The starting design is a 93-residue minibinder that sits against an ACT domain-containing protein from a Clostridiaceae bacterium.

Target sequence: MTNKNREKFYLIEKNACPEVFRKVIKVKDGIRKKYYPSINQAVKEVGISRSAYYKYHKSVYTYQGSDLDSIDIFNIISEIDLVSPLDVLLIFDENSAKIISIQQSPVTRGMSTIQIICRNLFKSRADKIIQSLQKINGIIQVNHNAIRG

Starting design: MRSVEISRDDLRRLVRALMSERPEATMGRTDTDDRPTYILRVKSADGSPVPITFQRDPDRPDRFVARVAPELLPWFRRVLSRHGLARIRLRPD

The two are predicted to dock like this:
Amino acid sequence: MTNKNREKFYLIEKNACPEVFRKVIKVKDGIRKKYYPSINQAVKEVGISRSAYYKYHKSVYTYQGSDLDSIDIFNIISEIDLVSPLDVLLIFDENSAKIISIQQSPVTRGMSTIQIICRNLFKSRADKIIQSLQKINGIIQVNHNAIRG
Amino acid sequence: MRSVEISRDDLRRLVRALMSERPEATMGRTDTDDRPTYILRVKSADGSPVPITFQRDPDRPDRFVARVAPELLPWFRRVLSRHGLARIRLRPD
């Protein structure tokens, strides 16, 4: 059979997405987060019909992974007396990195570990972020891994 | 709630001072891409988490606004005093 798997899904930016699909996602999210006790209440509160929800609920998803795009994972160890996690986050934001996850360990013996995951980060941009981090007194280690789609 | 406008350099000193006095505090960030809020989560005396938030001024990129909940104000002022940041003036938000 043909190239069916290559055209299984399209990616659409949230703001360009038709309202009905955005509402389907809102219902799925609300059920998962237990904001609503039932699908009937969720669709009523969100403002779509049950039939529209069931028509699309298995066809519309949020894109949160690297199925088609790159993911960059940074693990950064720092001395908190010299540099804070905020200093690290500002470097990523000032380089226009699309941060999708931030995980921080509690400070232990004056050391902090922060993991930052970015999506669709160009290699040149990742290199600039690493160079900027390595220039800061108090950054002990910067580990970077890229996963290409 | 009280707020203060601060320079980036003072923000760095302030955050380090706050975390040095509360080593259990963690820094978070909202998922908004265009104007994130940085969130320092501090446990109050009764153990409940209380946020201090920081947001960049959209018109002055080297300036930030810190917002402090009333229950943290006495401690926040003590941190400012102890760490040479007493020049920072809190305002009603």

The binder's first helix and its sheet meet over a target helix. Binder residues Leu11, Val15, Met19, Met27, Tyr38 and Phe64 cover a nonpolar patch formed by the target's Pro85, Leu86, Leu89 and Leu90. Around it, binder arginines pair with the target's Asp87, Asp93 and Glu94. All structures and binding outcomes here are computed, not measured.

## Variant 1: position 15

Q: Is Val15 to Trp a predicted upgrade over the starting design?

A: No, it's a predicted downgrade. Both side chains reach from the first helix to the target's Leu86, but with tryptophan, binder Arg16 stops resting on target Leu82, binder Met19 leaves target Pro85, and binder Met27 loses its backbone hydrogen bond to target Gln104. The bulky ring probably props the surfaces apart. The start remains the working design, the best so far and the base for further swaps.

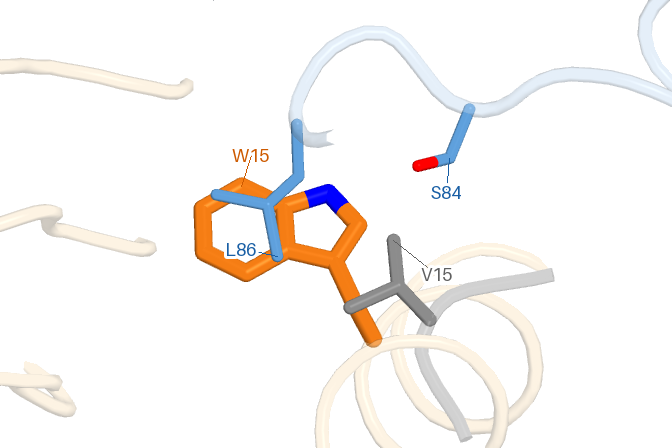
Val15 to Trp beside target Ser84 and Leu86, with the old side chain gray, the new one orange and target residues blue. Here and below, any dashes link polar atoms that lie close in one sampled model; the text follows the consensus of the predictions, so the two can differ.

## Variant 2: position 71

Q: Which word fits predicted binding after Glu71 to Gln: stronger or weaker?

A: Neither; about equal. This position in the binder's second helix makes no lasting contact with the target, whether charged or neutral. Glu71 stays.

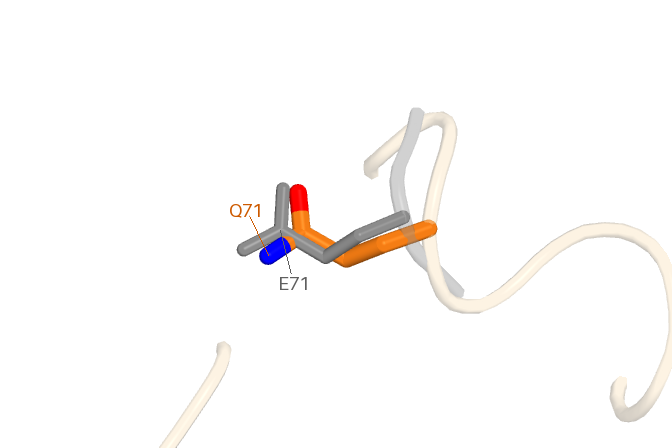
Glu71 to Gln, with no target residue near enough to draw.

## Variant 3: positions 15, 16 and 23

Q: Do Val15 to Leu, Arg16 to Gln and Pro23 to Leu together improve modelled binding?

A: No, they are a modelled regression, and all are dropped. On the first helix, Leu15 still meets target Leu86, while Gln16 trades the target's Leu82 and Val83 for its Ser84 and Ile80 backbone. In the loop, Leu23 gives up proline's light touch on target Val107. The binder shifts, losing a salt bridge to target Glu94 and the hydrogen bond to target Gln104. No single swap can be blamed.

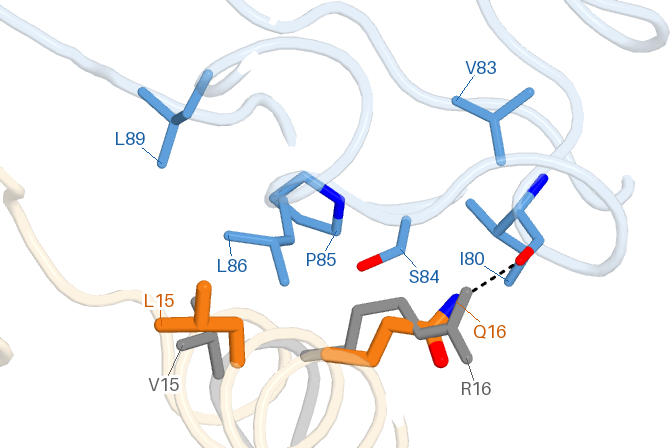
Arg16 to Gln and Val15 to Leu, with the old binder overlaid on the new pose, near target Ile80, Val83, Ser84 and Leu86.

## Variant 4: position 26

Q: How is Thr26 to Arg predicted to alter the interaction?

A: The predicted interaction is enhanced, and Arg26 joins the working design. Either residue on this second strand only grazes target Gln104. Elsewhere, binder Pro36 settles against target Asp93, but the contacts offer no clear reason for the gain.

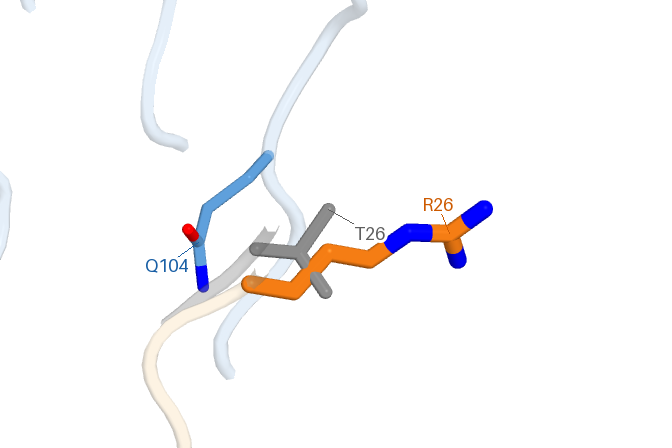
Thr26 to Arg beside target Gln104.

## Variant 5: position 36

Q: Is Pro36 to Thr an upgrade over the working design in predicted binding?

A: Yes, it's a predicted upgrade, and Thr36 is carried forward. On the third strand, proline rests against target Asp93, which threonine hardly reaches. Binder Arg12 now leans on target Leu90 rather than Asp87, though it keeps its salt bridge. Binder Arg56 loses its bridge to target Glu94, and binder Phe64 eases off target Leu90. The contacts don't explain the gain; threonine may simply suit a strand better than proline does.

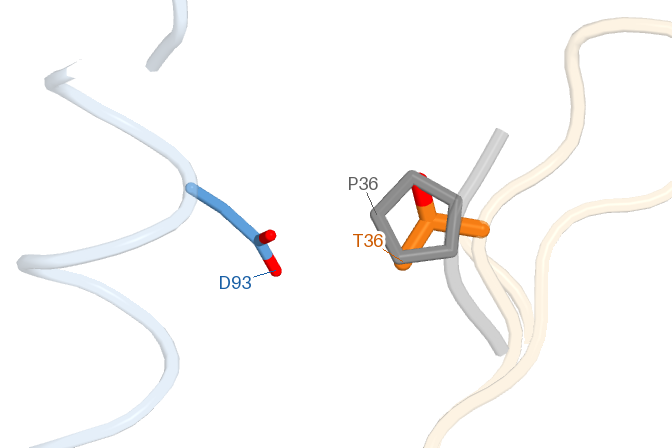
Pro36 to Thr beside target Asp93.

## Variant 6: positions 12, 16 and 23

Q: With Arg12 to Tyr, Arg16 to Glu and Pro23 to Arg, is computed binding stronger or weaker?

A: Far weaker, as computed, so none is kept. In the working design, helix residues Arg12 and Arg16 engage the target's Asp87, Leu90 and Leu82, and loop residue Pro23 meets its Val107. The variant cannot be placed reliably, so its contacts are unknown. Removing two positive charges and adding a negative one near target Asp87 plausibly hurts, but the swaps are not tested separately.

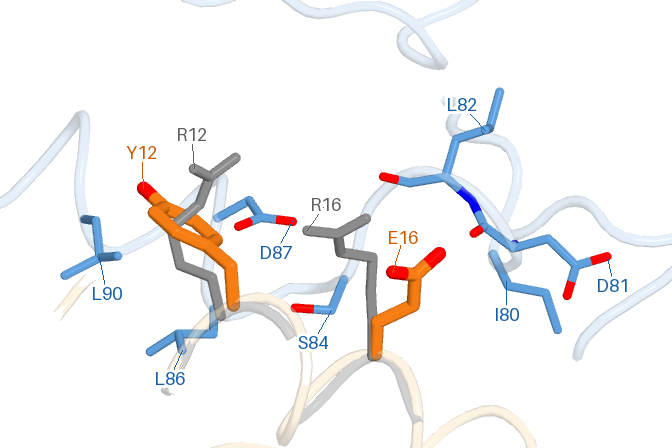
Arg12 to Tyr and Arg16 to Glu, overlaid on the earlier pose, near target Asp81, Leu82, Asp87 and Leu90.

## Variant 7: position 64

Q: Does Phe64 to Leu improve predicted binding?

A: No, it's a large predicted regression. The fifth-strand phenylalanine only brushes target Leu90, yet leucine leaves the complex without a trustworthy pose. So faint a contact hardly explains this; the ring may instead brace the binder's own fold. Phe64 stays.

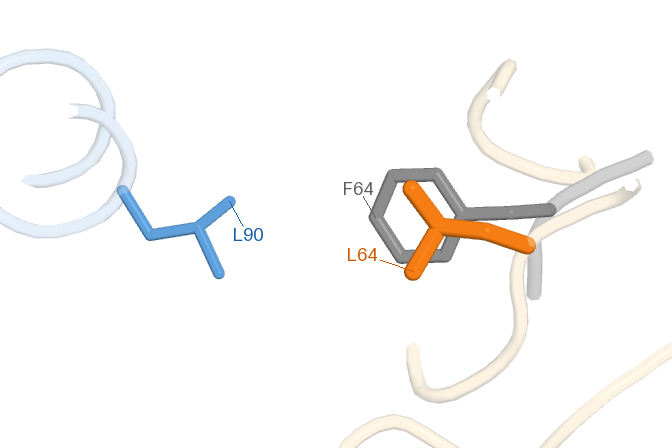
Phe64 to Leu beside target Leu90.

## Variant 8: positions 11, 26 and 38

Q: What do Leu11 to Thr, Arg26 to Tyr and Tyr38 to Phe do to the modelled interaction?

A: The modelled interaction is diminished, and the swaps are set aside. Thr11 on the first helix and Tyr26 on the second strand scarcely reach their predecessors' partners, target Leu86 and Gln104. On the third strand, Phe38 still covers the target's Leu86, Leu89 and Leu90, but lacks the hydroxyl that hydrogen-bonds to its Asp93. Any of these losses could contribute.

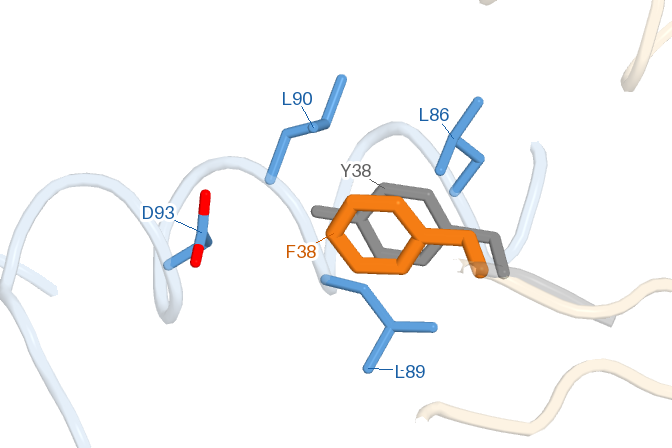
Tyr38 to Phe among target Leu86, Leu89, Leu90 and Asp93.

## Variant 9: position 29

Q: Is Arg29 to Phe expected to be an upgrade?

A: No, it's an expected downgrade. This second-strand position exchanges a salt bridge with target Asp93 for nonpolar contact with target Ile99 and Ile102. Binder Arg56 takes up a bridge to that aspartate, but apparently the new contacts don't repay the loss. Arg29 stays.

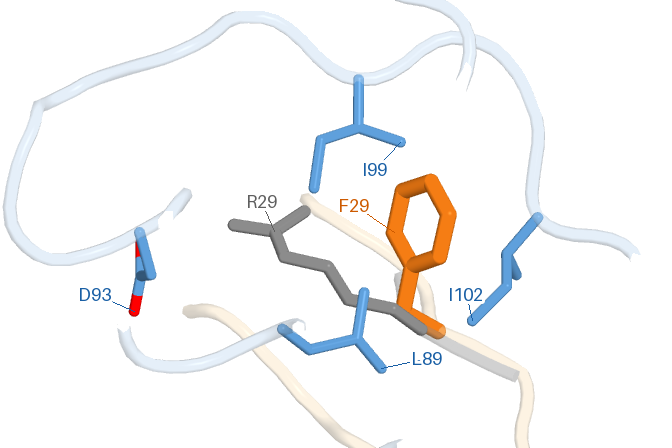
Arg29 to Phe near target Leu89, Asp93, Ile99 and Ile102.

## Variant 10: position 56

Q: Does Arg56 to Ser make predicted binding stronger or weaker?

A: Neither; about equal. In the working design, this fourth-strand arginine only skims target Leu90 and Asp93, so there is probably little to lose when serine falls out of reach. Arg56 is retained.

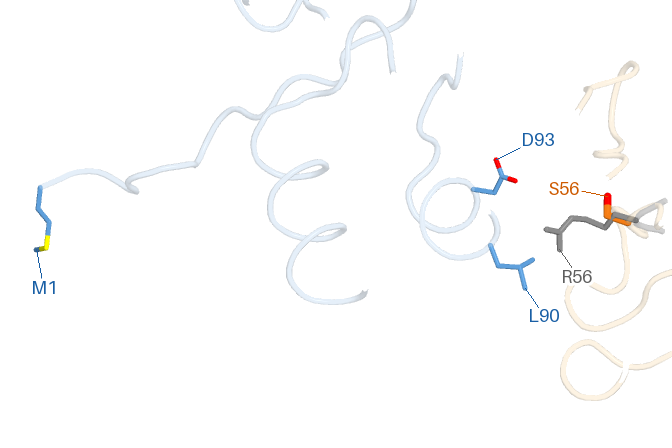
Arg56 to Ser near target Met1, Leu90 and Asp93.

## Variant 11: position 15

Q: Is Val15 to Lys an improvement in computed binding?

A: No, it's a large computed regression. Valine sits on target Leu86, whereas lysine hydrogen-bonds to the backbone of target Leu82 and Asn137, with the binder in a different pose. A long, charged side chain seems unable to occupy this nonpolar spot. Taken with tryptophan's result, that suggests a site suited to something compact and hydrophobic. Val15 stays.

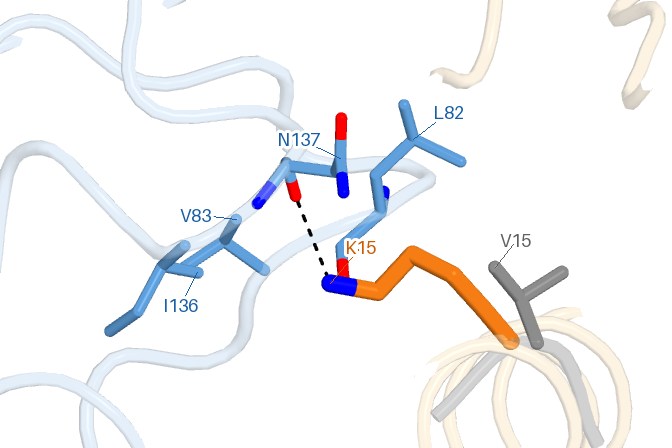
Val15 to Lys, with the old binder overlaid on the new pose, near target Leu82, Val83, Ile136 and Asn137.

## Variant 12: position 25

Q: How does Ala25 to His change the predicted interaction?

A: The predicted interaction is greatly diminished, so Ala25 remains. Both loop residues make only glancing contact with target Gln104. With histidine, however, binder Arg26 leaves that glutamine and binder Arg16 leaves target Leu82, while contacts form at target Leu86, Ala97 and Ile99. The larger side chain may disturb the loop, though the contacts don't account for so large a drop.

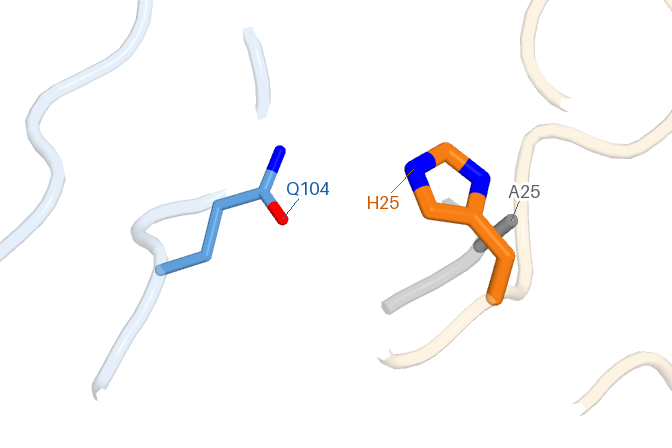
Ala25 to His beside target Gln104.

## Variant 13: positions 16, 19 and 38

Q: Are Arg16 to Lys, Met19 to Leu and Tyr38 to Leu a predicted upgrade?

A: No, they're a steep predicted downgrade and are discarded. Beforehand, the helix's Arg16 and Met19 lie against target Leu82 and Pro85, while the sheet's Tyr38 spans the target's leucine patch and bonds to its Asp93. Afterward, no dependable pose emerges. Preserving charge or hydrophobicity seems insufficient, though which swap matters most is unknown.

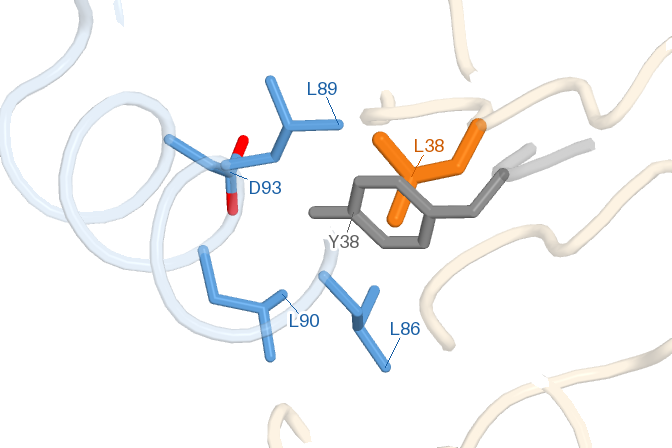
Tyr38 to Leu among target Leu86, Leu89, Leu90 and Asp93.

## Variant 14: position 23

Q: Stronger or weaker: which describes modelled binding with Pro23 to Met?

A: Much weaker in the model, so Pro23 stays. Methionine keeps proline's contact with target Val107 and adds target Ile80, while binder Arg29 lies less closely against target Asp93. These changes hardly explain the result. Proline's rigid ring may hold the loop in a useful shape.

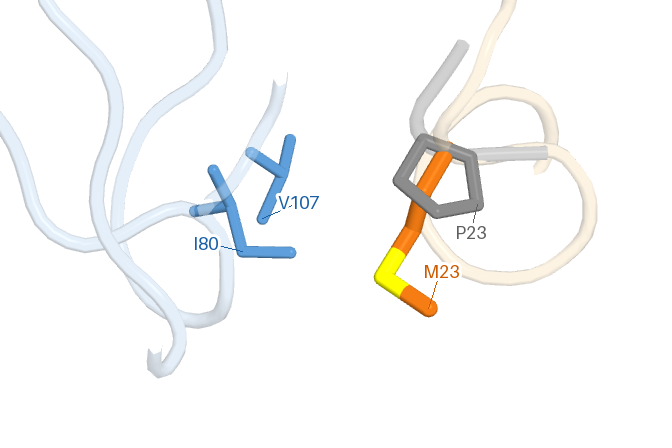
Pro23 to Met near target Ile80 and Val107.

## Variant 15: positions 16, 29 and 38

Q: Do Arg16 to Val, Arg29 to Val and Tyr38 to Leu improve predicted binding?

A: No, they're a major predicted regression, and none is adopted. Binder Arg16 normally meets target Leu82, while binder Arg29 and Tyr38 both bond to target Asp93. The variant's placement is too uncertain to read contacts from. Its shorter, nonpolar side chains cannot make those bonds, which is one plausible cause.

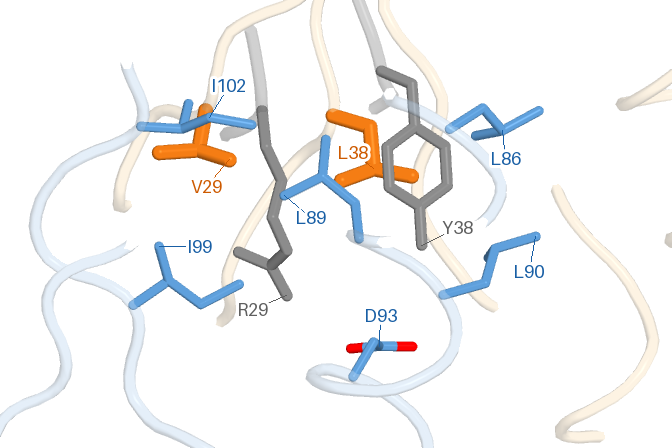
Tyr38 to Leu and Arg29 to Val near target Leu86, Leu89, Leu90, Asp93, Ile99 and Ile102.

## Variant 16: positions 12, 20 and 60

Q: How do Arg12 to Gln, Ser20 to Arg and Arg60 to Asp alter the computed interaction?

A: The computed interaction is enhanced, and all three are kept. On the first helix, Gln12 replaces the salt bridge to target Asp87 with a hydrogen bond and still touches target Leu90. Where Ser20 scarcely reaches target Asp81, binder Arg20 forms a salt bridge with it and a hydrogen bond to its backbone. Loop position 60 has no persistent target contact either way. The new charge pair is an appealing explanation, but no variant isolates it.

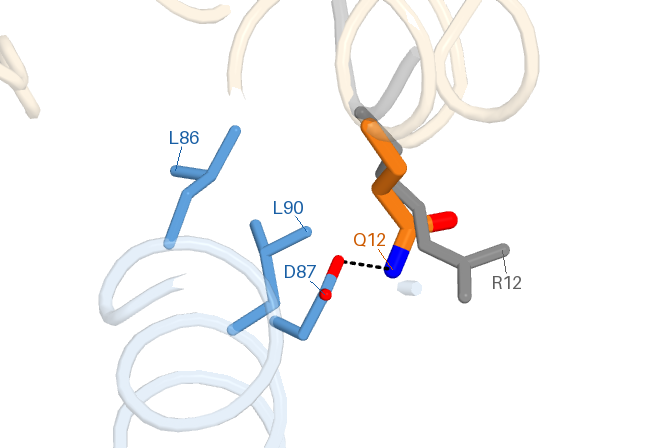
Arg12 to Gln near target Leu86, Asp87 and Leu90.

## What this target wants

The best design overall carries Arg12 to Gln, Ser20 to Arg, Thr26 to Arg, Pro36 to Thr and Arg60 to Asp. It is predicted to bind far better than the start, with a confidently modelled interface.

Final design: MRSVEISRDDLQRLVRALMRERPEARMGRTDTDDRTTYILRVKSADGSPVPITFQRDPDDPDRFVARVAPELLPWFRRVLSRHGLARIRLRPD

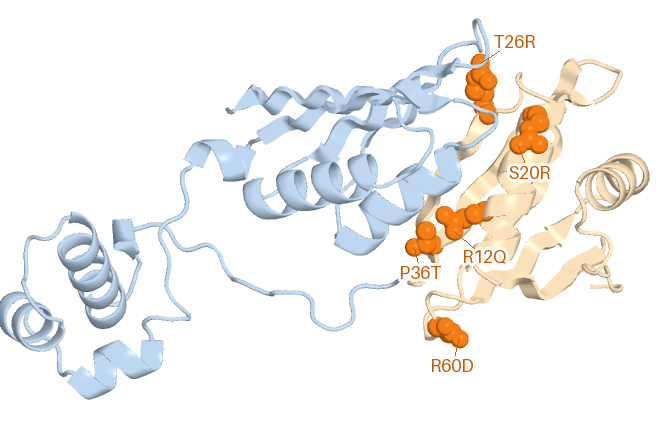
The whole final complex, with the target pale blue, the binder pale orange and side chains that differ from the start as orange spheres.

The predictions favor a closely fitted nonpolar center over the target's Pro85, Leu86, Leu89 and Leu90. The binder supplies it with Leu11, a compact Val15, Met19, Met27 and the aromatic Tyr38 and Phe64.

Around that center, they favor positive or hydrogen-bonding partners for the target's acids: binder Arg20 for Asp81, Gln12 and Arg16 for Asp87, Arg29 and the Tyr38 hydroxyl for Asp93, and Arg8 for Glu94. Binder Arg26 and the Met27 backbone hold target Gln104. The predictions also prefer the binder's rigid Pro23, small Ala25 and strand-friendly Thr36, perhaps for the shape they give it.

They disfavor bulk or charge at binder position 15, methionine at 23, histidine at 25, and the loss of the arginine at 29 or the ring at 64. The swaps tried at binder positions 56 and 71 make little predicted difference, but as positions 25 and 64 show, light contact with the target does not make a residue safe to change.